The target is a TubC N-terminal docking domain-containing protein from Comamonadaceae.

Target sequence: MTPESILELLWAQGFTVCLVERYRLAVSPASTLQDSQRELLRANKAAIVAALREADSIIADLLKAAMLACDHHGDNPAAREAMCADCLATPPHLRADLLAHFKQTYRGQA

Starting antibody Fv, numbered sequentially along each chain: VH: EVKLQESGGGLVQPGGSLKLSCATSGFTPGPFLLYWVRQTPEKRLEWVAYISIQSGAIYYPDTVKGRFTISRDNAKNTLYLQMSRLKSEDTAMYYCARTEAVSREDYWGQGTTVTVSS VL: DIVLTQSPSSLSASLGDTITITCHASQNIGYDLSWYQQKPGNIPKLLIYKASRLQTGVPSRFSGSGSGTGFTLTISSLQPEDIATYYCQQDYSLPYTFGGGTKLEIK

Folding the sequences together gives this model.
Amino acid sequence: MTPESILELLWAQGFTVCLVERYRLAVSPASTLQDSQRELLRANKAAIVAALREADSIIADLLKAAMLACDHHGDNPAAREAMCADCLATPPHLRADLLAHFKQTYRGQA
Amino acid sequence: EVKLQESGGGLVQPGGSLKLSCATSGFTPGPFLLYWVRQTPEKRLEWVAYISIQSGAIYYPDTVKGRFTISRDNAKNTLYLQMSRLKSEDTAMYYCARTEAVSREDYWGQGTTVTVSS
Amino acid sequence: DIVLTQSPSSLSASLGDTITITCHASQNIGYDLSWYQQKPGNIPKLLIYKASRLQTGVPSRFSGSGSGTGFTLTISSLQPEDIATYYCQQDYSLPYTFGGGTKLEIK
Repeated sequence: MTPESILELLWAQGFTVCLVERYRLAVSPASTLQDSQRELLRANKAAIVAALREADSIIADLLKAAMLACDHHGDNPAAREAMCADCLATPPHLRADLLAHFKQTYRGQA
Repeated sequence: EVKLQESGGGLVQPGGSLKLSCATSGFTPGPFLLYWVRQTPEKRLEWVAYISIQSGAIYYPDTVKGRFTISRDNAKNTLYLQMSRLKSEDTAMYYCARTEAVSREDYWGQGTTVTVSS
Repeated sequence: DIVLTQSPSSLSASLGDTITITCHASQNIGYDLSWYQQKPGNIPKLLIYKASRLQTGVPSRFSGSGSGTGFTLTISSLQPEDIATYYCQQDYSLPYTFGGGTKLEIK
């Protein structure tokens, strides 16, 4: 499985996976993890850590792309604030696809 | 291709309950709004529930607040509307709708009919 | 809640006519008004957003104007497929609300 597929699976099951100190995985809620889920995380730790670092590195670009889209549509301040909150709430494994979606949709405007 | 399909409508007596489902497919990753809109027999449109999928923000207008509950199941890509203490004025066609926040495209399902009658 | 009042409630016109439909908001909503078309037996379809911006795939004979409290939908060169009910809708503040609709019939 790819690290993105693992993160998607766990997210769909109600878990949040994040980085601590740039190299450790933290999973919430940890108390409900099953042994199969723990093994999946352990066996793929390095790949998941790399994917989460990549997702963190694109946040600034993602917000910039989102604000350009808001500029294009003439969004009011409340709508811009909601877009920003939704982009920041986007699960790490979906951030790159979201950024690509913004870039493809508004090609030639950024 | 984004698709939305409602189900779970039917005939129910006043005070009863129904749970509507909106099956969704073809999602583009990212922020988007899902909402339930109803159309009365008099053809008036009324927004009845809203959820932001990413942030989880939920809103209900006062006409249904405390009686209707919107929820989702990410594993099944399904949005739900739990309706309780139904009144005759809740009789309507119920649509599931989505605004794609990146592209701003607007999508509606075909609707499911709820009739509240004794 | 922001009340949207549409006028007229119904309208009959001939093919090729130009018609206008108005929407009045109970408070200033800037440009945050959309127009929907609902043909008989069909789901609502977004025509115009932000008062005047055409949605992709909408014919240019549809146009919108206005800001603040007063808004207008104009349909020029009326076609048979324009038989529908037209709704305005505000997304300025929650709860989002719809106008009462304008039923358009063609003689």

All structures and effects here are computed, so each verdict comes from a prediction rather than an assay.

The first step, light-chain D32P in CDR-L1, is predicted to be unfavorable for binding. Asp32 hydrogen-bonds to target Asn76, which proline's side chain cannot do. Light-chain Lys50 also loses its salt bridge to target Asp75, and new contacts nearby apparently don't compensate. The starting design remains the current lead.

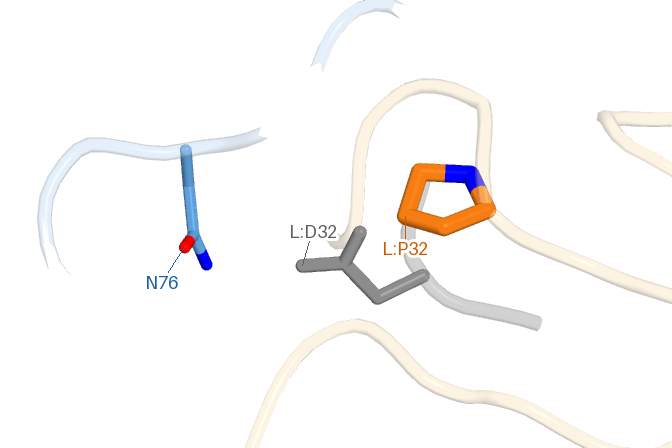
Light-chain D32P beside target Asn76, with the old side chain gray, the new one orange and target residues blue. Each close-up shows one of several predicted models, with close polar atoms joined by dashes; the text follows the consensus of the predictions, so the two can differ.

With heavy-chain V102I in CDR-H3, modelled engagement of the target wanes. Val102 nestles against target His101, Phe102 and Thr105, and its backbone hydrogen-bonds to Tyr106. The isoleucine variant can't be placed reliably, so crowding by the extra carbon is only a guess.

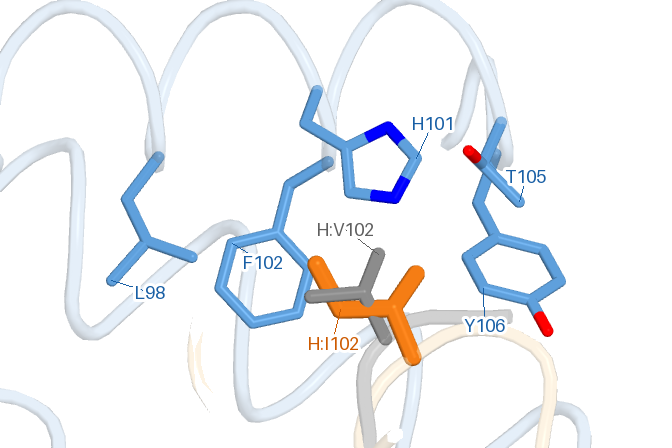
Heavy-chain V102I with target His101, Phe102, Thr105 and Tyr106.

Heavy-chain P29V in CDR-H1 leaves predicted affinity about as is. Valine keeps proline's contact with target Asp97 and adds Leu98, evidently to little benefit, so proline stays.

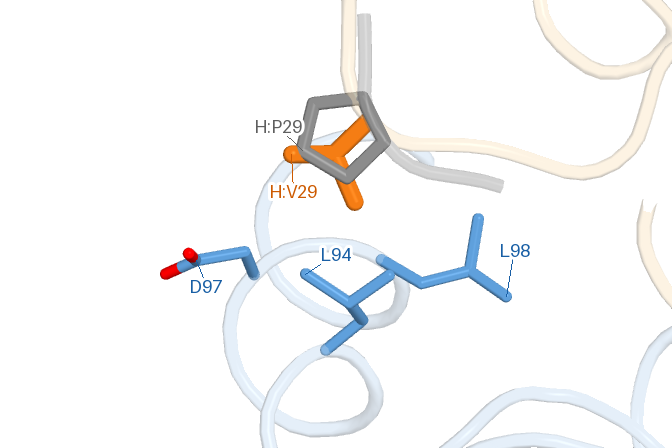
Heavy-chain P29V with target Asp97 and Leu98.

The computed outcome for heavy-chain Q54Y in CDR-H2 is a gain. Glutamine rests against target Asp86, whereas tyrosine reaches Ala89, Thr90, Pro91 and Leu94, a largely nonpolar patch that plausibly suits a broad ring. Heavy-chain Thr28 also picks up a hydrogen bond to target His101. This variant becomes the current lead.

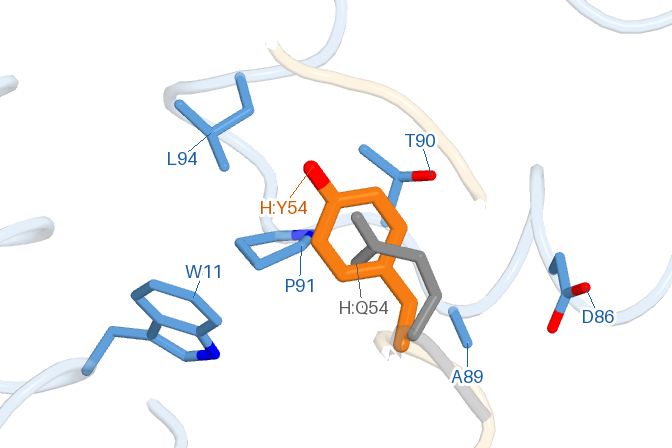
Heavy-chain Q54Y with target Asp86, Ala89, Thr90, Pro91 and Leu94.

Heavy-chain R104S in CDR-H3 is predicted to perform far worse than the current lead. Arg104 lies against target His73 and forms a salt bridge with Asp75. Serine has neither the reach nor the charge for that, though its variant yields no trustworthy pose to inspect.

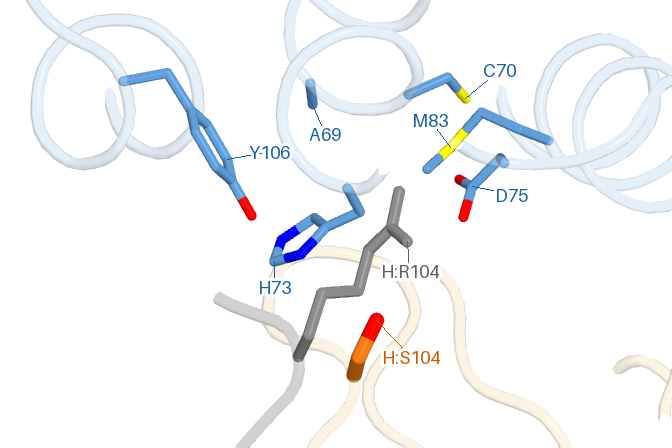
Heavy-chain R104S with target His73 and Asp75.

Next, heavy-chain S52R in CDR-H2 comes out favorable for predicted binding. Serine's hydrogen bond to target Asp86 becomes a salt bridge, and the longer arginine also leans on Ala82. Heavy-chain Ser55 gains target Ala85, while heavy-chain Thr28, Pro29 and Tyr54 lose target His101, Asp97 and Leu94, respectively. The charge pairing probably outweighs those losses, and Arg52 joins Tyr54 in the current lead.

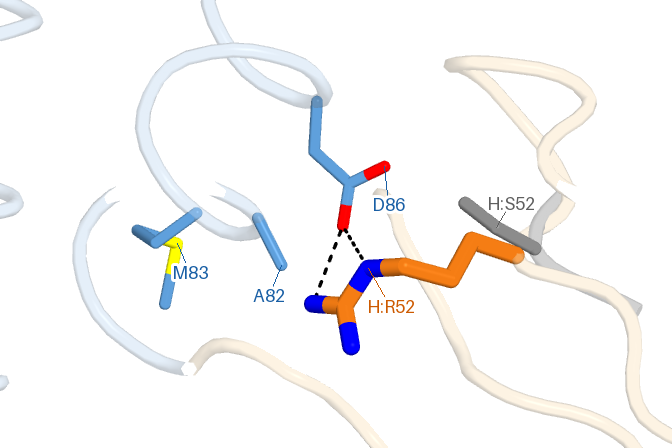
Heavy-chain S52R with target Ala82 and Asp86.

Modelled engagement persists essentially unchanged with heavy-chain L33Y in CDR-H1. Neither side chain touches the target consistently, and losing the backbone hydrogen bond between heavy-chain Ser55 and target Asp86 seems to cost little. Leucine stays.

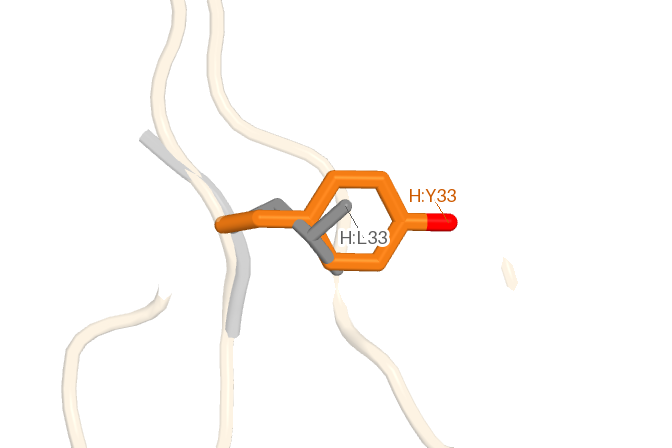
Heavy-chain L33Y, with no target residue near enough to draw.

Light-chain Y49L, a framework swap, has little effect on expected affinity. Leucine gives up tyrosine's hydrogen bond to target His73, but light-chain Arg53 forms one and Lys50 moves against that histidine. The neighbors may be covering for the loss, and the swap isn't kept.

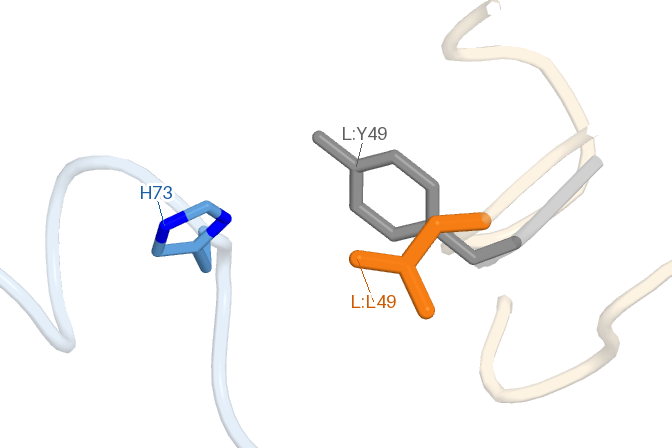
Light-chain Y49L with target His73.

Against the current lead, heavy-chain A101I in CDR-H3 is a computed wash. Alanine only grazes target Met83, and isoleucine makes fuller hydrophobic contact, but heavy-chain Pro31 slips off target Asp86. Those changes may cancel, and alanine stays.

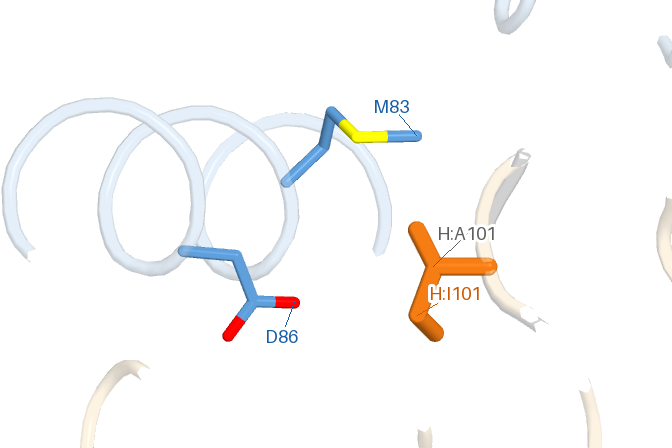
Heavy-chain A101I with target Met83 and Asp86.

Heavy-chain S55E in CDR-H2 is predicted to perform on par with the current lead. Glutamate still touches target Ala85 but drops serine's contacts with Asp86, hydrogen bonds included, while heavy-chain Tyr54 gains target Trp11. One might expect a penalty for placing an acid near an acid, but perhaps Arg52 holds that spot well enough. Serine stays.

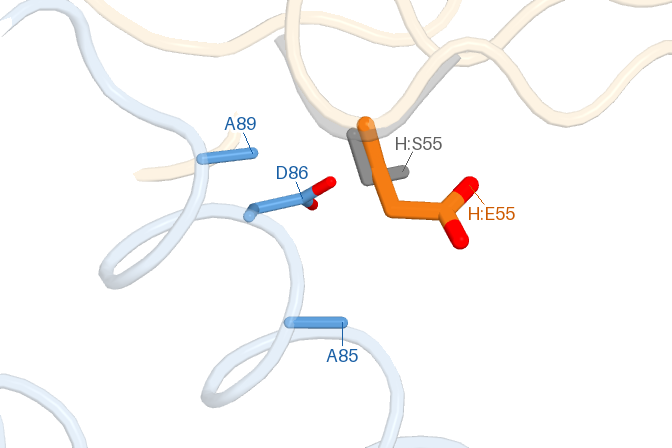
Heavy-chain S55E with target Ala85 and Asp86.

Heavy-chain P29H is neutral for predicted binding. Proline has no stable target contact by this step, and histidine restores one with target Asp97. As with valine, touching that residue appears to buy little, so the current lead stands.

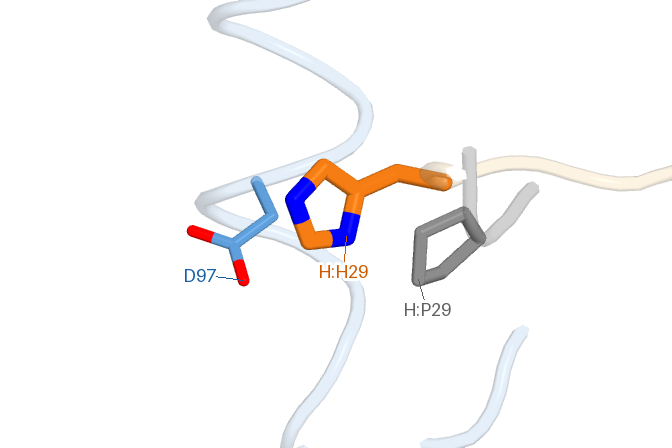
Heavy-chain P29H with target Asp97.

With heavy-chain R104M, modelled engagement falls sharply. Methionine preserves the contact with target His73 but cannot make the salt bridge to Asp75. Heavy-chain Val102 and light-chain Lys50 add contacts with His73 without rescuing it, which points to arginine's charge as the missing ingredient.

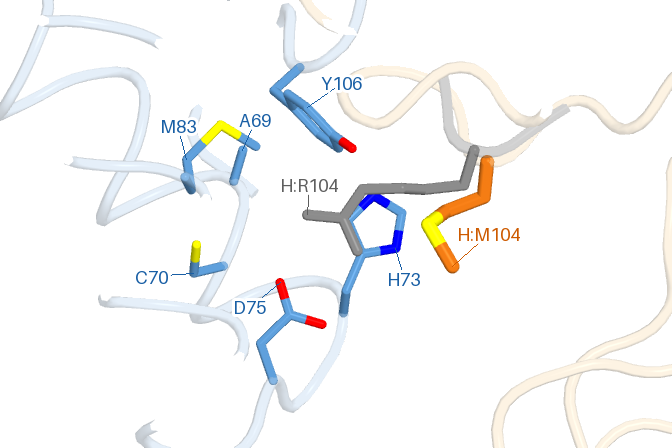
Heavy-chain R104M with target His73 and Asp75.

Heavy-chain R104I weakens predicted affinity. It too keeps target His73 and forfeits the Asp75 salt bridge. New heavy-chain contacts with target Ala12, Leu94 and Asp97 might explain why the drop is smaller than with methionine or serine, but Arg104 stays.

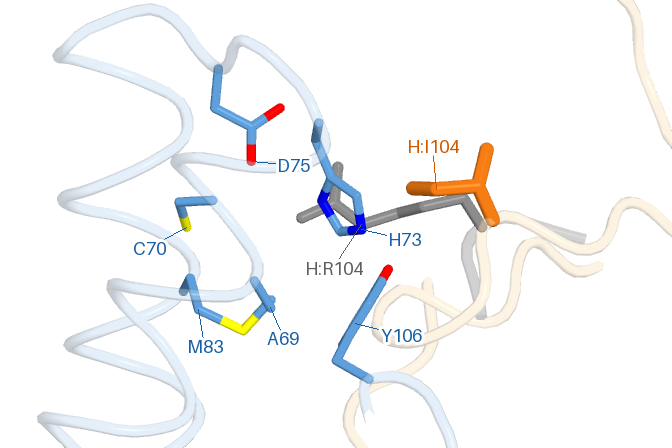
Heavy-chain R104I with target His73 and Asp75.

For heavy-chain Y54L, the computed result is a loss. Tyrosine spans target Ala89, Thr90 and Pro91 in the current lead, while leucine holds only Thr90. The smaller side chain seems to cover too little of this patch.

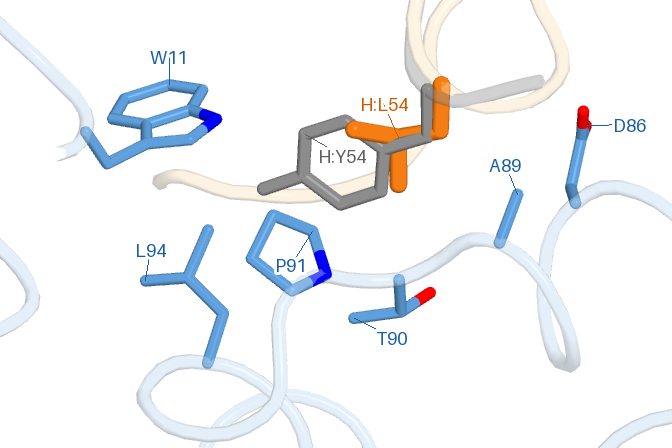
Heavy-chain Y54L with target Ala89, Thr90 and Pro91.

Heavy-chain Y54I is expected to perform worse than the current lead. Isoleucine touches the same target residues as tyrosine, so its own contacts don't explain the result, although heavy-chain Asn74 loses target Trp11. Taken with glutamine and leucine, this suggests that the ring's size or flat shape matters.

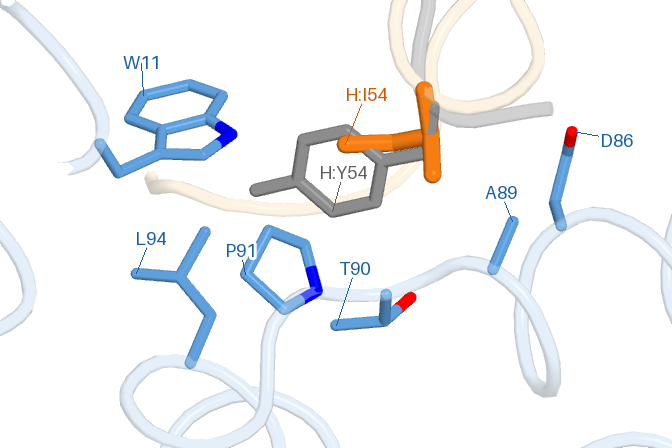
Heavy-chain Y54I with target Trp11, Ala89, Thr90 and Pro91.

Heavy-chain P29R is favorable for predicted binding. Arginine replaces a proline that has no lasting contact, yet itself only brushes target His101. The benefit looks indirect: heavy-chain Phe27 and Thr28 settle onto target Trp11, and Thr28 also reaches Leu94, though heavy-chain Tyr54 loses target Ala89. Removing proline can't be the whole story, since valine and histidine don't help. Arg29 is carried into the current lead.

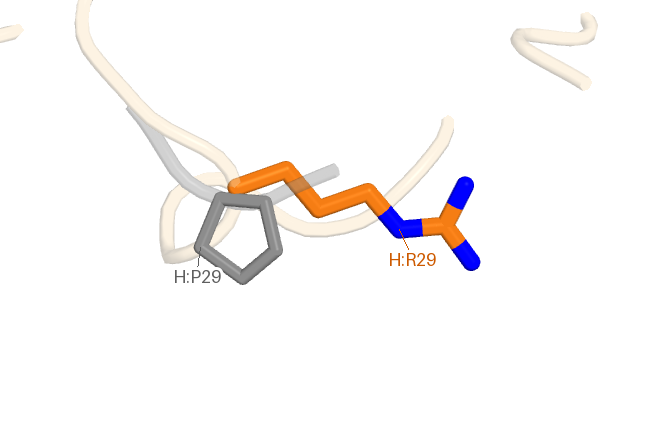
Heavy-chain P29R, with no target residue within drawing range.

Modelled engagement declines with heavy-chain V102T. Threonine keeps target His101, Phe102 and the backbone hydrogen bond to Tyr106, but loses Thr105. Heavy-chain Phe27 and Thr28 also leave the target's Trp11 and Leu94 patch, while Arg29 forms a salt bridge with target Glu8 and touches Leu94. Threonine is about valine's size, so its hydroxyl may be a poor match for this aromatic-lined site. Valine stays.

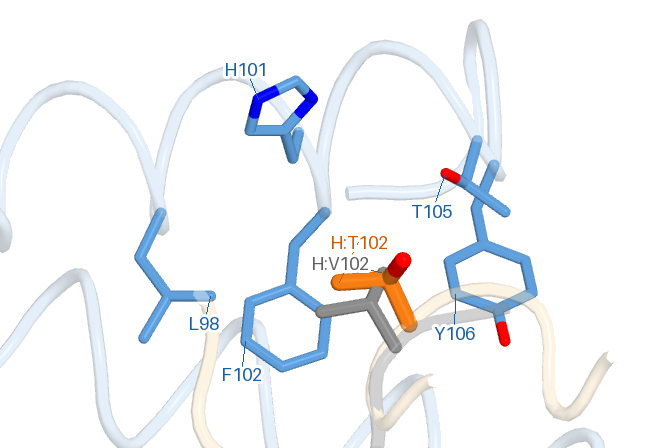
Heavy-chain V102T with target His101, Phe102, Thr105 and Tyr106.

Heavy-chain R52S, a reversion, lowers predicted affinity. The salt bridge to target Asp86 goes back to a hydrogen bond, and the Ala82 contact disappears. Again heavy-chain Phe27 and Thr28 lose their hold while Arg29 pairs with target Glu8. Arginine thus beats serine in both backgrounds, supporting the charge-pairing interpretation, and it is retained.

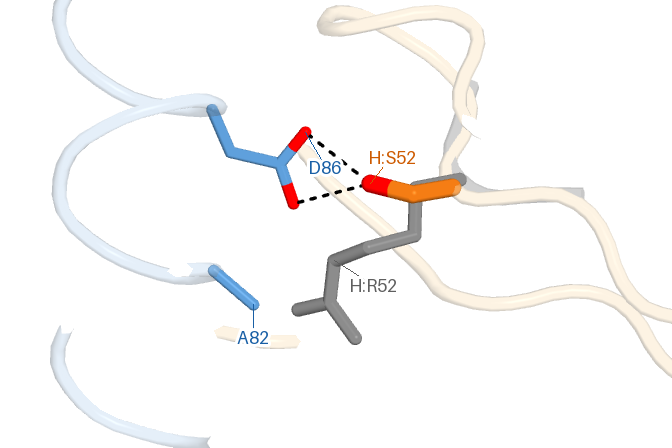
Heavy-chain R52S with target Ala82 and Asp86.

The best design overall carries heavy-chain P29R, S52R and Q54Y with the light chain unchanged. It is predicted to bind far better than the start, and its modelled interface is confident.

Final sequence: VH: EVKLQESGGGLVQPGGSLKLSCATSGFTRGPFLLYWVRQTPEKRLEWVAYIRIYSGAIYYPDTVKGRFTISRDNAKNTLYLQMSRLKSEDTAMYYCARTEAVSREDYWGQGTTVTVSS VL: DIVLTQSPSSLSASLGDTITITCHASQNIGYDLSWYQQKPGNIPKLLIYKASRLQTGVPSRFSGSGSGTGFTLTISSLQPEDIATYYCQQDYSLPYTFGGGTKLEIK

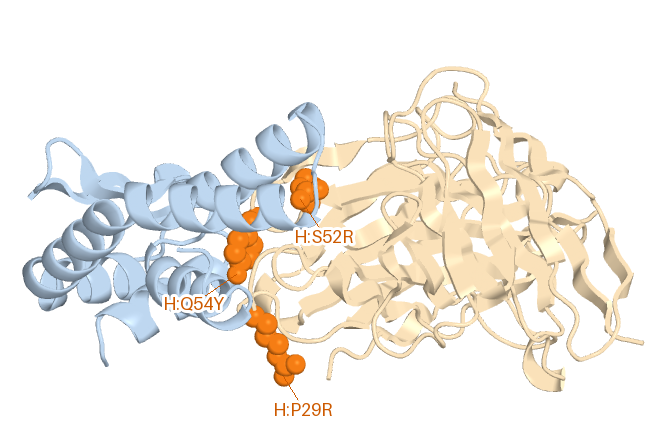
The whole final complex, with the target pale blue, the binder pale orange and side chains that differ from the start as orange spheres.

So what does this target want? The predictions favor long, positively charged side chains facing its aspartates: heavy-chain Arg104 at target Asp75 and heavy-chain Arg52 at target Asp86. They also favor an aromatic ring at heavy-chain 54 over target Thr90 and Pro91, and a compact, nonpolar valine at heavy-chain 102 against target His101, Phe102 and Thr105. Arginine is preferred at heavy-chain 29, possibly because it helps its loop sit on target Trp11 and Leu94. On the light chain, the models favor keeping Asp32 hydrogen-bonded to target Asn76, with Lys50 pairing with target Asp75.

The swaps to avoid, by these predictions, are uncharged residues at heavy-chain 104, serine at 52, leucine or isoleucine at 54, isoleucine or threonine at 102, and proline at light-chain 32. Heavy-chain 33, 55 and 101 and light-chain 49 each tolerate the swap tried there, but offer no computed gain.